# Editing a minibinder against a UspA domain-containing protein

The surface that the binder covered on its target, a UspA domain-containing protein, was built mostly from helices and the loops beside them. It mixed aromatic and aliphatic side chains with polar and charged ones. The 66-residue minibinder met it with its N-terminal loop and its first and third helices.

Target sequence: MLSILLPTDFSKNSRNAIMYALEFFKYQNVKFYVMHAYRNEFYDHGELVSRDVFESVLNKVKTNSQNNLDKLLTELKQIAPNPRYTYHSISADNTLVEEANTIANEQNIDLIVMGTKGKSNARNIVFGSQTFQVLKYVQCPVLAIPENYNNTQPQKILFPTNYLIPYKRRELKLLSVLAKSYRSEIDVIYISTSSKLSMRQEDNQKFIKDTLSPNKVNFIIKDSKKIADAITNHIKDNTIEMITMINTQHSFLEDMLFPSTIDKVSLGLDIPLLAFQNTVRN

Starting binder sequence: EKFPFLLSAGDAINLFHLQFRRFEREGGSIDNAEEFKERFLAEFGDSVEDPEAATDRFLRFVDLRR

Predicted starting complex, target first:
């Protein structure tokens, strides 16, 4: 049984991510939690000059959230009457980040599925503001779906790693289960100018290999100093349809989220990102 | 740590609440609003659109909810 959180702002992009999840997980028993965290919407309603105005806006936003979620759940049950699925809604006077962390802990959420972009479709960024902040601050795996992306049967999944991360069995098992649903091949790629692994790297490679033993896995070493370029080329050359990354304080995913001014790392992701969270945030 | 983009006031609400919760853990409260404002602007002012107005709006929201 998987528990999956589906944040929504009722936008086209959030709807696309929800539709992706309903098709992608069709062979799994799933509890879906469809969540609208609406605290930011108070900033769309003029000045909050008095307590009476504040309470009036609060009641309006709350009621609209509940009504829109009720309509959405009714629609999802009609579109995906899959007997493996159960649906719950969450309408919350909270921020997306805080509510996602709360629900992930309280309901043991296995994965958050959301769009890479929300209401703003800024052309120069990979992730919209809300998705970026979820990736940065929420301690739960995230599957981020590009806008208009609908290929729900990945044949090849890319997992870039340097073999120096404290790998978690639970996260690798989730990757294994998702890949097995579609008999996906997993390319574990190490991008370095050296072809030799240290003893620590070999132990971690063995841990990955053993944990992914149900899967078809290719272990690849690519000679390059330009990590983003090597990843981009591998995606194109091998028709990669999903990329998995582990977010740590010094990981490639962290560098992609917080590029330096001089050495900006830019990875245009036109495919889904499965991100695992292994960071400490204050 | 800087964001790769400038947050609107509405998009910054996650960051404001995270930092205010941190401030409260350190013994702060809405009664110390000016201290919070100074600290937030020093660390994140360059990450937020119209950061003084955005911070004032957030602090007003917190005050109205108590």

Nothing was measured at the bench; all structures and outcomes came from a structure prediction model. A script chose the edits, and each variant was made from and compared with the best design up to that point, the baseline.

## Glu1 to Met and Ala9 to Gly

Both edits lay in the binder's N-terminal loop, where Glu1 formed a salt bridge with target Lys136 and Ala9 had no lasting contact. The variant gave a predicted gain and became the baseline.

Met1 rested against Lys136, while Gly9 only grazed target Tyr43 and Asp44. Next door, the backbone of binder Gly10 gained hydrogen bonds to target Asn40 and Asp44, although binder Asn14 lost those to target Thr95, Leu96 and Val97. Glycine's flexibility may have let the loop settle, but the edits were not tested separately.

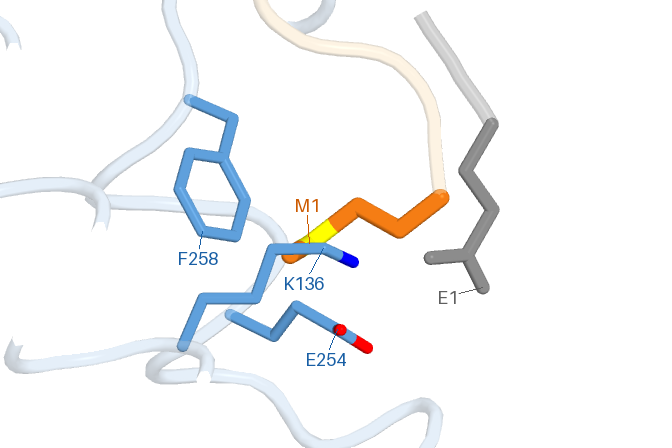
Glu1 to Met near target Lys136, Glu254 and Phe258, with the old side chain in gray, the new one in orange and target residues in blue. Throughout, dashed lines are the polar contacts of just the one model drawn; the description keeps to bonds found in a majority of the models.

## Pro4 to Val and Ile13 to Ser

Pro4, in the loop, lay against target Phe132 and Pro259. Ile13, in the first helix, sat among target Arg39, Asn40, Tyr43 and Thr95. Computed binding went down sharply, and the baseline stood.

The binder could not be placed reliably, leaving no contacts to interpret. Serine probably offered too little nonpolar surface to replace isoleucine, though losing proline's rigidity could also have mattered.

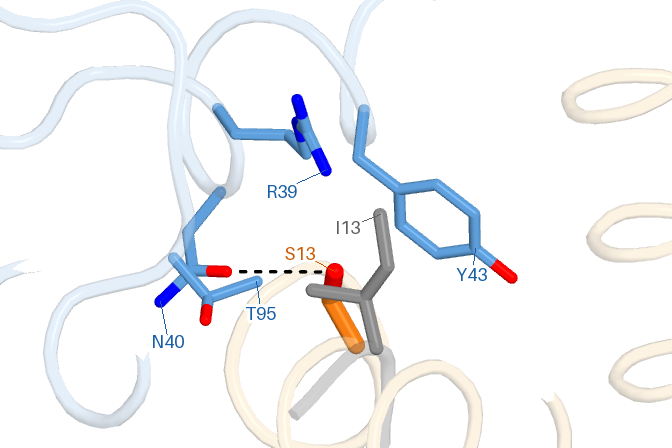
Ile13 to Ser, with target Arg39, Asn40, Tyr43 and Thr95.

## Leu15 to Ile and Arg22 to Glu

In the first helix, Leu15 only brushed target Gln133 and Tyr137, and Arg22 had no regular partner on the target. Predicted affinity increased, and both edits were carried forward.

Ile15 now packed against Tyr137, while Glu22 stayed out of contact. Hydrogen bonds appeared from the binder's Gly10 backbone to target Gln130, and from binder Arg57 to the backbone of target Gly46. Isoleucine's branching may have suited the tyrosine ring better, but a longer-range effect of the charge reversal could not be excluded.

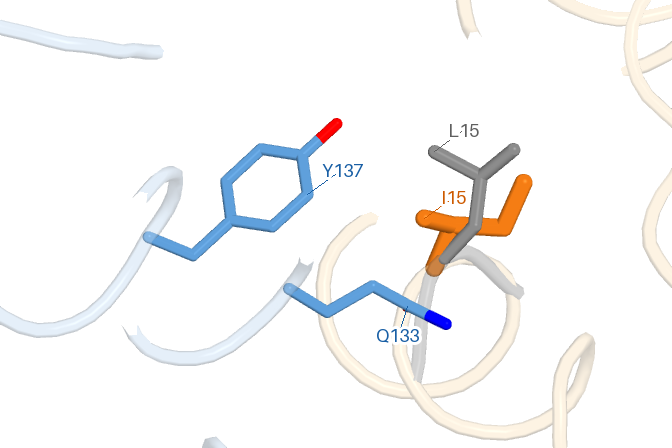
Leu15 to Ile beside target Gln133 and Tyr137.

## Lys2 to Phe and Ile13 to Asp

Lys2 made glancing contact with target Lys136 and Phe258, while Ile13 still occupied its site among target Arg39, Asn40, Tyr43 and Thr95. The result was a large predicted loss, and neither edit was kept.

Again no trustworthy pose emerged. Burying a carboxylate is costly, even near an arginine. Both variants that lost their pose had put a small polar residue at position 13, which made it the likelier cause, although each carried another edit.

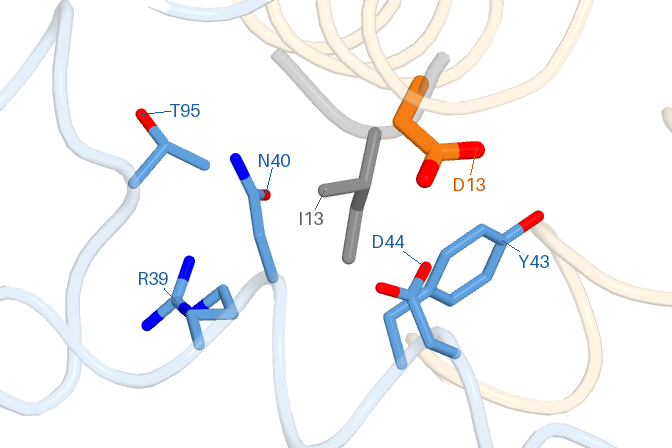
Ile13 to Asp among target Arg39, Asn40, Tyr43, Asp44 and Thr95.

## Phe61 to Tyr and Leu64 to Ala

On the third helix, Phe61 touched target Arg39, Phe42, Tyr43, Leu48 and Phe54. Leu64 lay against target Leu48, Arg51 and Phe54, with a backbone hydrogen bond to Arg51. Predicted affinity decreased, so the baseline was retained.

Tyr61 added a hydrogen bond to Arg39, and Ala64 kept the backbone bond and the Phe54 contact, but neither reached Leu48. The new polar contact apparently did not repay the thinner hydrophobic packing.

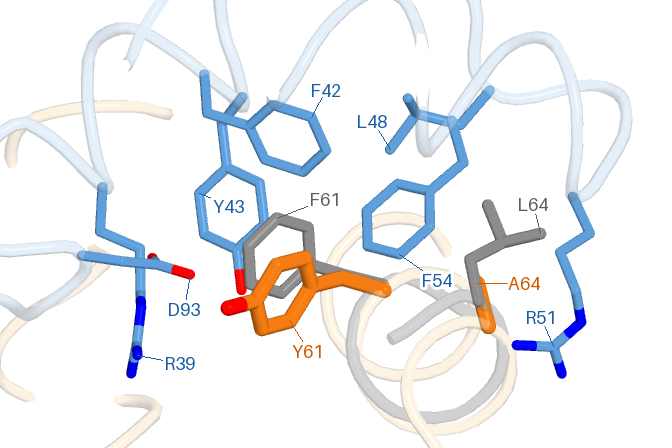
Phe61 to Tyr and Leu64 to Ala, with target residues including Arg39, Leu48, Arg51 and Phe54.

## His17 to Gln

His17, in the first helix, hydrogen-bonded to target Arg39 and packed against Arg39, Thr95 and Glu98. With this single edit computed binding went up, and the variant became the baseline.

Gln17 preserved those contacts and added hydrogen bonds to target Asn94, Thr95 and Glu98. Its flexible amide can donate and accept at once, which probably suited this cluster of mixed charge better than a rigid ring did.

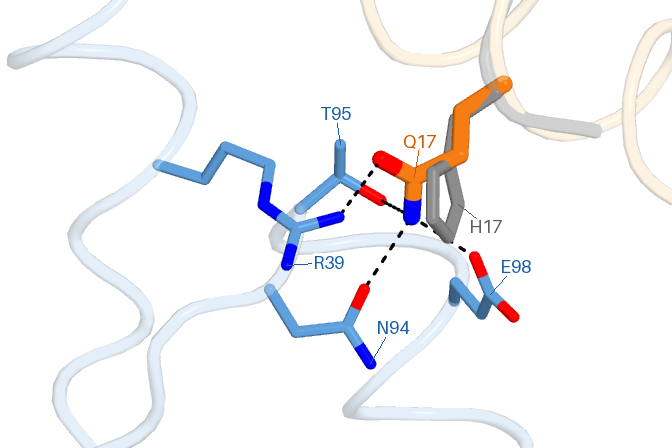
His17 to Gln amid target Arg39, Asn94, Thr95 and Glu98.

## Asp11 to Gln and Gln17 to Ala

Asp11, at the start of the first helix, touched target Ser129, hydrogen-bonded to Gln130 and shared a backbone bond with Gln133. Gln17 held the polar network just described. Predicted affinity decreased steeply, and the edits were dropped.

Gln11 lost the bond to Gln130, Ala17 merely skimmed target Thr95 and Glu98, and binder Gly10 lost its backbone bonds. Stripping polar contacts from both sites probably explained the size of the change.

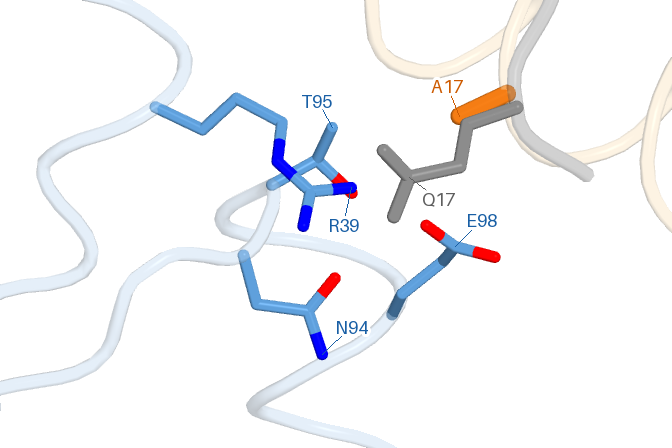
Gln17 to Ala, with target Arg39, Asn94, Thr95 and Glu98.

## Gln17 to Arg and Leu64 to Ala

Gln17 linked target Arg39, Asn94, Thr95 and Glu98, and Leu64 covered target Leu48, Arg51 and Phe54. A large predicted loss left the baseline in place.

Arg17 formed a salt bridge with Glu98, but gave up glutamine's network and brought positive charge close to Arg39. Ala64 scarcely reached Phe54. Repulsion and lost contacts together seem to have outweighed the salt bridge.

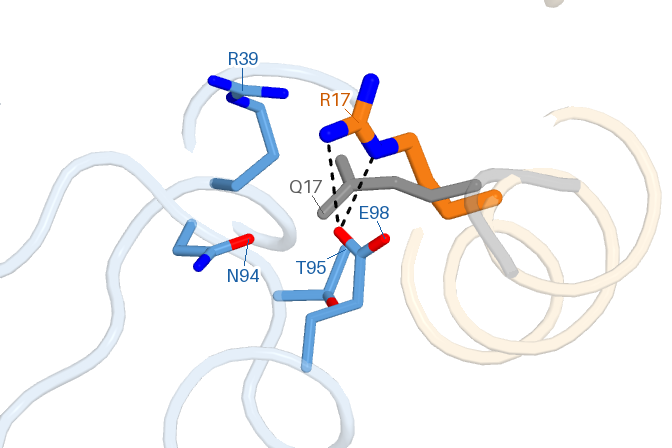
Gln17 to Arg near target Arg39, Asn94, Thr95 and Glu98.

## Phe3 to Tyr

Phe3, in the loop, nestled against target Phe132, Gln133, Lys136 and Tyr137. Computed binding was essentially unchanged, and the baseline kept phenylalanine.

Tyr3 still packed against Phe132 and Lys136, and now hydrogen-bonded to Tyr137. Elsewhere, binder Asp63 gained a salt bridge with target Arg51, while binder Ile13 lost some packing. The changes may simply have cancelled.

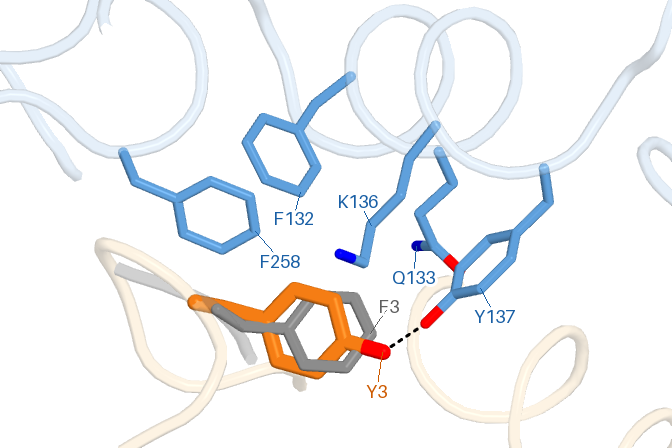
Phe3 to Tyr, with target Phe132, Gln133, Lys136, Tyr137 and Phe258.

## Lys2 to Tyr

In this baseline, Lys2 lightly touched target Phe132 and Lys136. Replacing it brought a predicted loss, so lysine stayed.

Tyr2 found target Ser260, but neighbouring binder Phe3 lost its contact with Lys136. The new ring may have drawn the loop away from a more useful position.

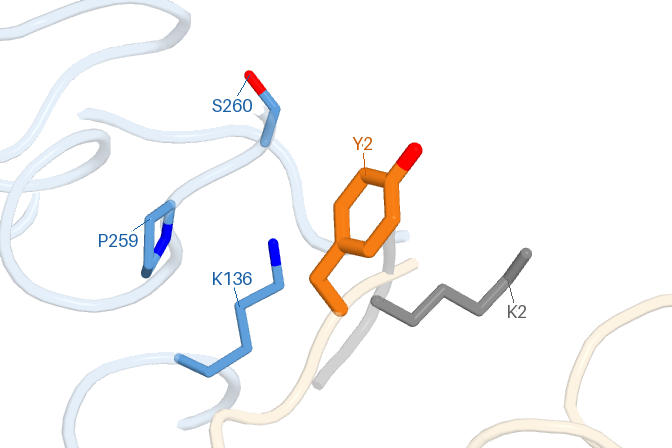
Lys2 to Tyr beside target Lys136, Pro259 and Ser260.

## Pro4 to Met and Asp11 to Gln

Pro4 rested on target Phe132, and Asp11 engaged target Ser129, Gln130 and Gln133. Computed binding went far down, and the variant was set aside.

Met4 made no persistent contact, and binder Phe3 came away from target Gln133 and Lys136. Gln11 hydrogen-bonded to Ser129 instead of Gln130. A loosened loop and the missing Gln130 bond were both plausible causes, and this variant could not separate them.

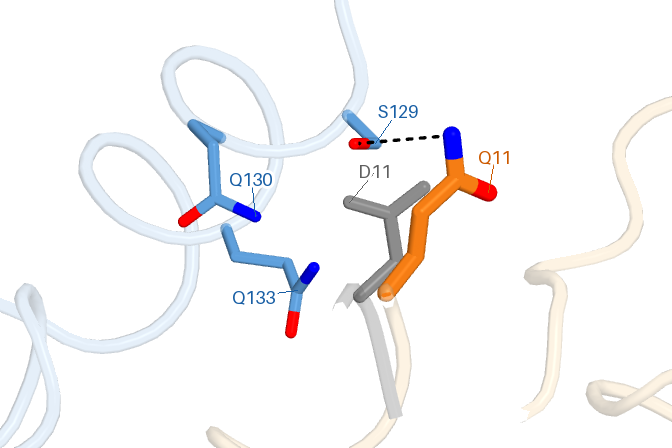
Asp11 to Gln, with target Ser129, Gln130 and Gln133.

## Pro4 to Arg and Phe61 to Leu

These edits replaced the proline against target Phe132 and the ring among target Arg39, Phe42, Tyr43, Leu48 and Phe54. Predicted affinity decreased, and the baseline held.

Arg4 reached target Pro259 and Ser260, bonding to the backbone of the former. Leu61 retained only Tyr43, and binder Gly10 lost its backbone bonds. Leucine was probably too small to span the patch, though the loop edit may have contributed.

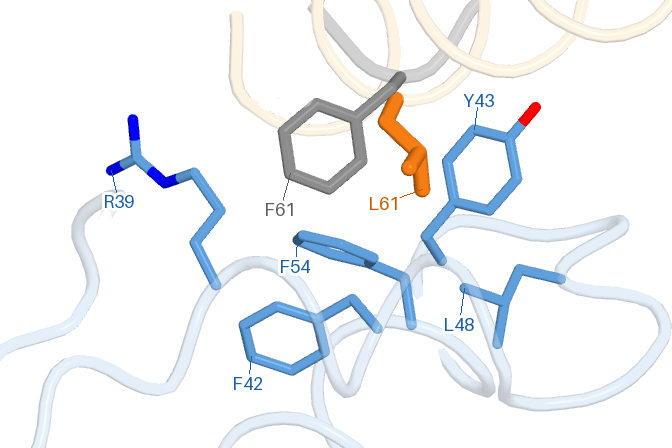
Phe61 to Leu among target Arg39, Phe42, Tyr43, Leu48 and Phe54.

## Gly9 to Ala and Ile15 to Leu

Both edits restored starting residues. Gly9 had been grazing target Tyr43 and Asp44, and Ile15 lay against target Tyr137. The pair produced a predicted loss and was not kept.

Leu15 still packed against Tyr137 and Ala9 brushed Tyr43, but binder Gly10 lost its bonds to target Asn40, Asp44 and Gln130. This roughly mirrored the first variant and suggested that Gly9 helped position its neighbour's backbone.

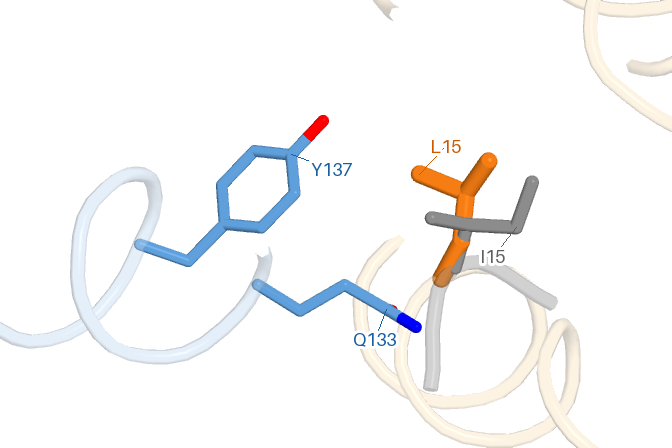
Ile15 to Leu next to target Gln133 and Tyr137.

## Gly10 to Leu

Gly10, just before the first helix, made backbone hydrogen bonds with target Asn40, Asp44 and Gln130. With leucine there, computed binding went down, and glycine was retained.

Leu10 packed against target Tyr43 and Asp44, but the backbone bonds disappeared, as did those from binder Asp11 to Gln130 and binder Asn14 to Asn40. The side chain probably kept the main chain from approaching closely.

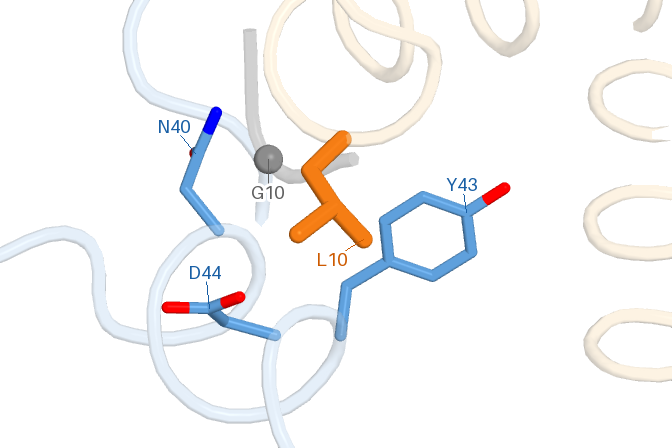
Gly10 to Leu, with target Asn40, Tyr43 and Asp44.

## Met1 to Trp and Gly9 to Val

By now Met1 had no stable contact, and Gly9 sat at the edge of target Tyr43 and Asp44. The variant showed a predicted loss, leaving the baseline as it was.

Trp1 spread across target Phe132, Leu135, Lys136, Asn247, Glu254 and Phe258, and Val9 packed against Tyr43. However, binder Gly10 lost its bonds to target Asp44 and Gln130, and binder Leu18 left target Val97. Disturbing these central contacts may have cost more than the terminal packing returned.

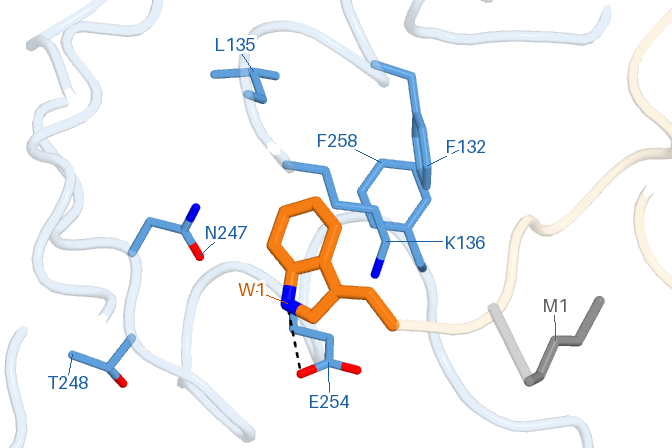
Met1 to Trp, with the old binder laid onto the new pose, near target residues including Phe132, Lys136, Glu254 and Phe258.

## Ile13 to Phe and Leu64 to Ala

Ile13 contacted target Arg39, Asn40, Tyr43 and Thr95, and Leu64 contacted target Leu48, Arg51 and Phe54. Predicted affinity decreased greatly, and both edits were discarded.

Phe13 touched the same residues as isoleucine. Ala64 no longer packed against Leu48 or Arg51, and binder Arg57 and Arg60 also let go of Leu48. The larger ring may have crowded its site, but the contacts did not fully explain so large a change.

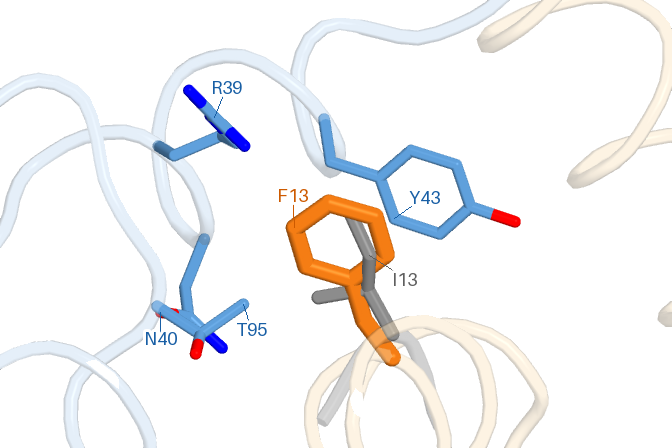
Ile13 to Phe amid target Arg39, Asn40, Tyr43 and Thr95.

## Gln17 to Leu and Phe58 to Ile

Gln17 hydrogen-bonded to target Arg39, Asn94, Thr95 and Glu98, while Phe58, on the third helix, shared a backbone bond with target Tyr43. The predicted loss was large, and the baseline stood.

Leu17 only grazed the polar cluster, and Ile58 had no consistent contact. Leucine's side chain cannot hydrogen-bond, so loss of the network was a likely cause, alongside any effect of Ile58.

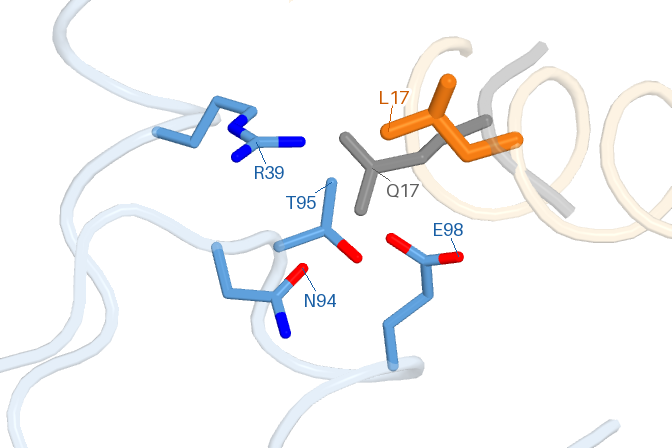
Gln17 to Leu, with target Arg39, Asn94, Thr95 and Glu98.

## The resulting design

The best design carried Glu1 to Met, Ala9 to Gly, Leu15 to Ile, His17 to Gln and Arg22 to Glu. It showed a large predicted gain over the start, with a confidently modelled interface.

Final binder sequence: MKFPFLLSGGDAINIFQLQFREFEREGGSIDNAEEFKERFLAEFGDSVEDPEAATDRFLRFVDLRR

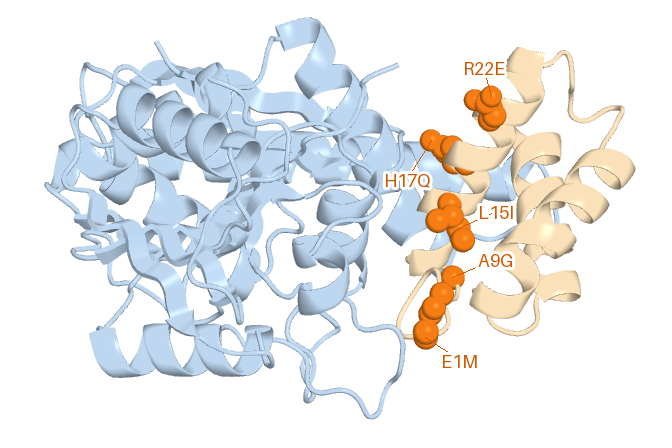
The whole final complex, with the target in pale blue, the binder in pale orange and side chains that differ from the start as orange spheres.

## What this target wanted from a binder

The predictions most clearly favored glutamine at binder position 17, a neutral donor and acceptor between target Arg39 and Glu98. Histidine did less well, and variants carrying alanine, leucine or arginine did far worse, though always with a second edit. Glycine was favored at position 10, and probably at 9, apparently to let the backbone reach target Asn40, Asp44 and Gln130. Binder Asp11 and the unedited Asn14 extended that polar region.

Around it, the favored designs kept closely fitting nonpolar side chains: Ile13 against target Tyr43 and Thr95, Ile15 against target Tyr137, and Phe61 and Leu64 over target Leu48 and Phe54. Near target Phe132 they kept Pro4 and an aromatic ring at position 3, where phenylalanine and tyrosine served about equally. Apart from position 3, these preferences were inferred from paired edits.

The predictions argued against polar or bulkier residues at position 13, smaller ones at 61 and 64, and bulk at 9 and 10. New contacts at the rim did not improve computed binding when they came at the expense of established packing or hydrogen bonds.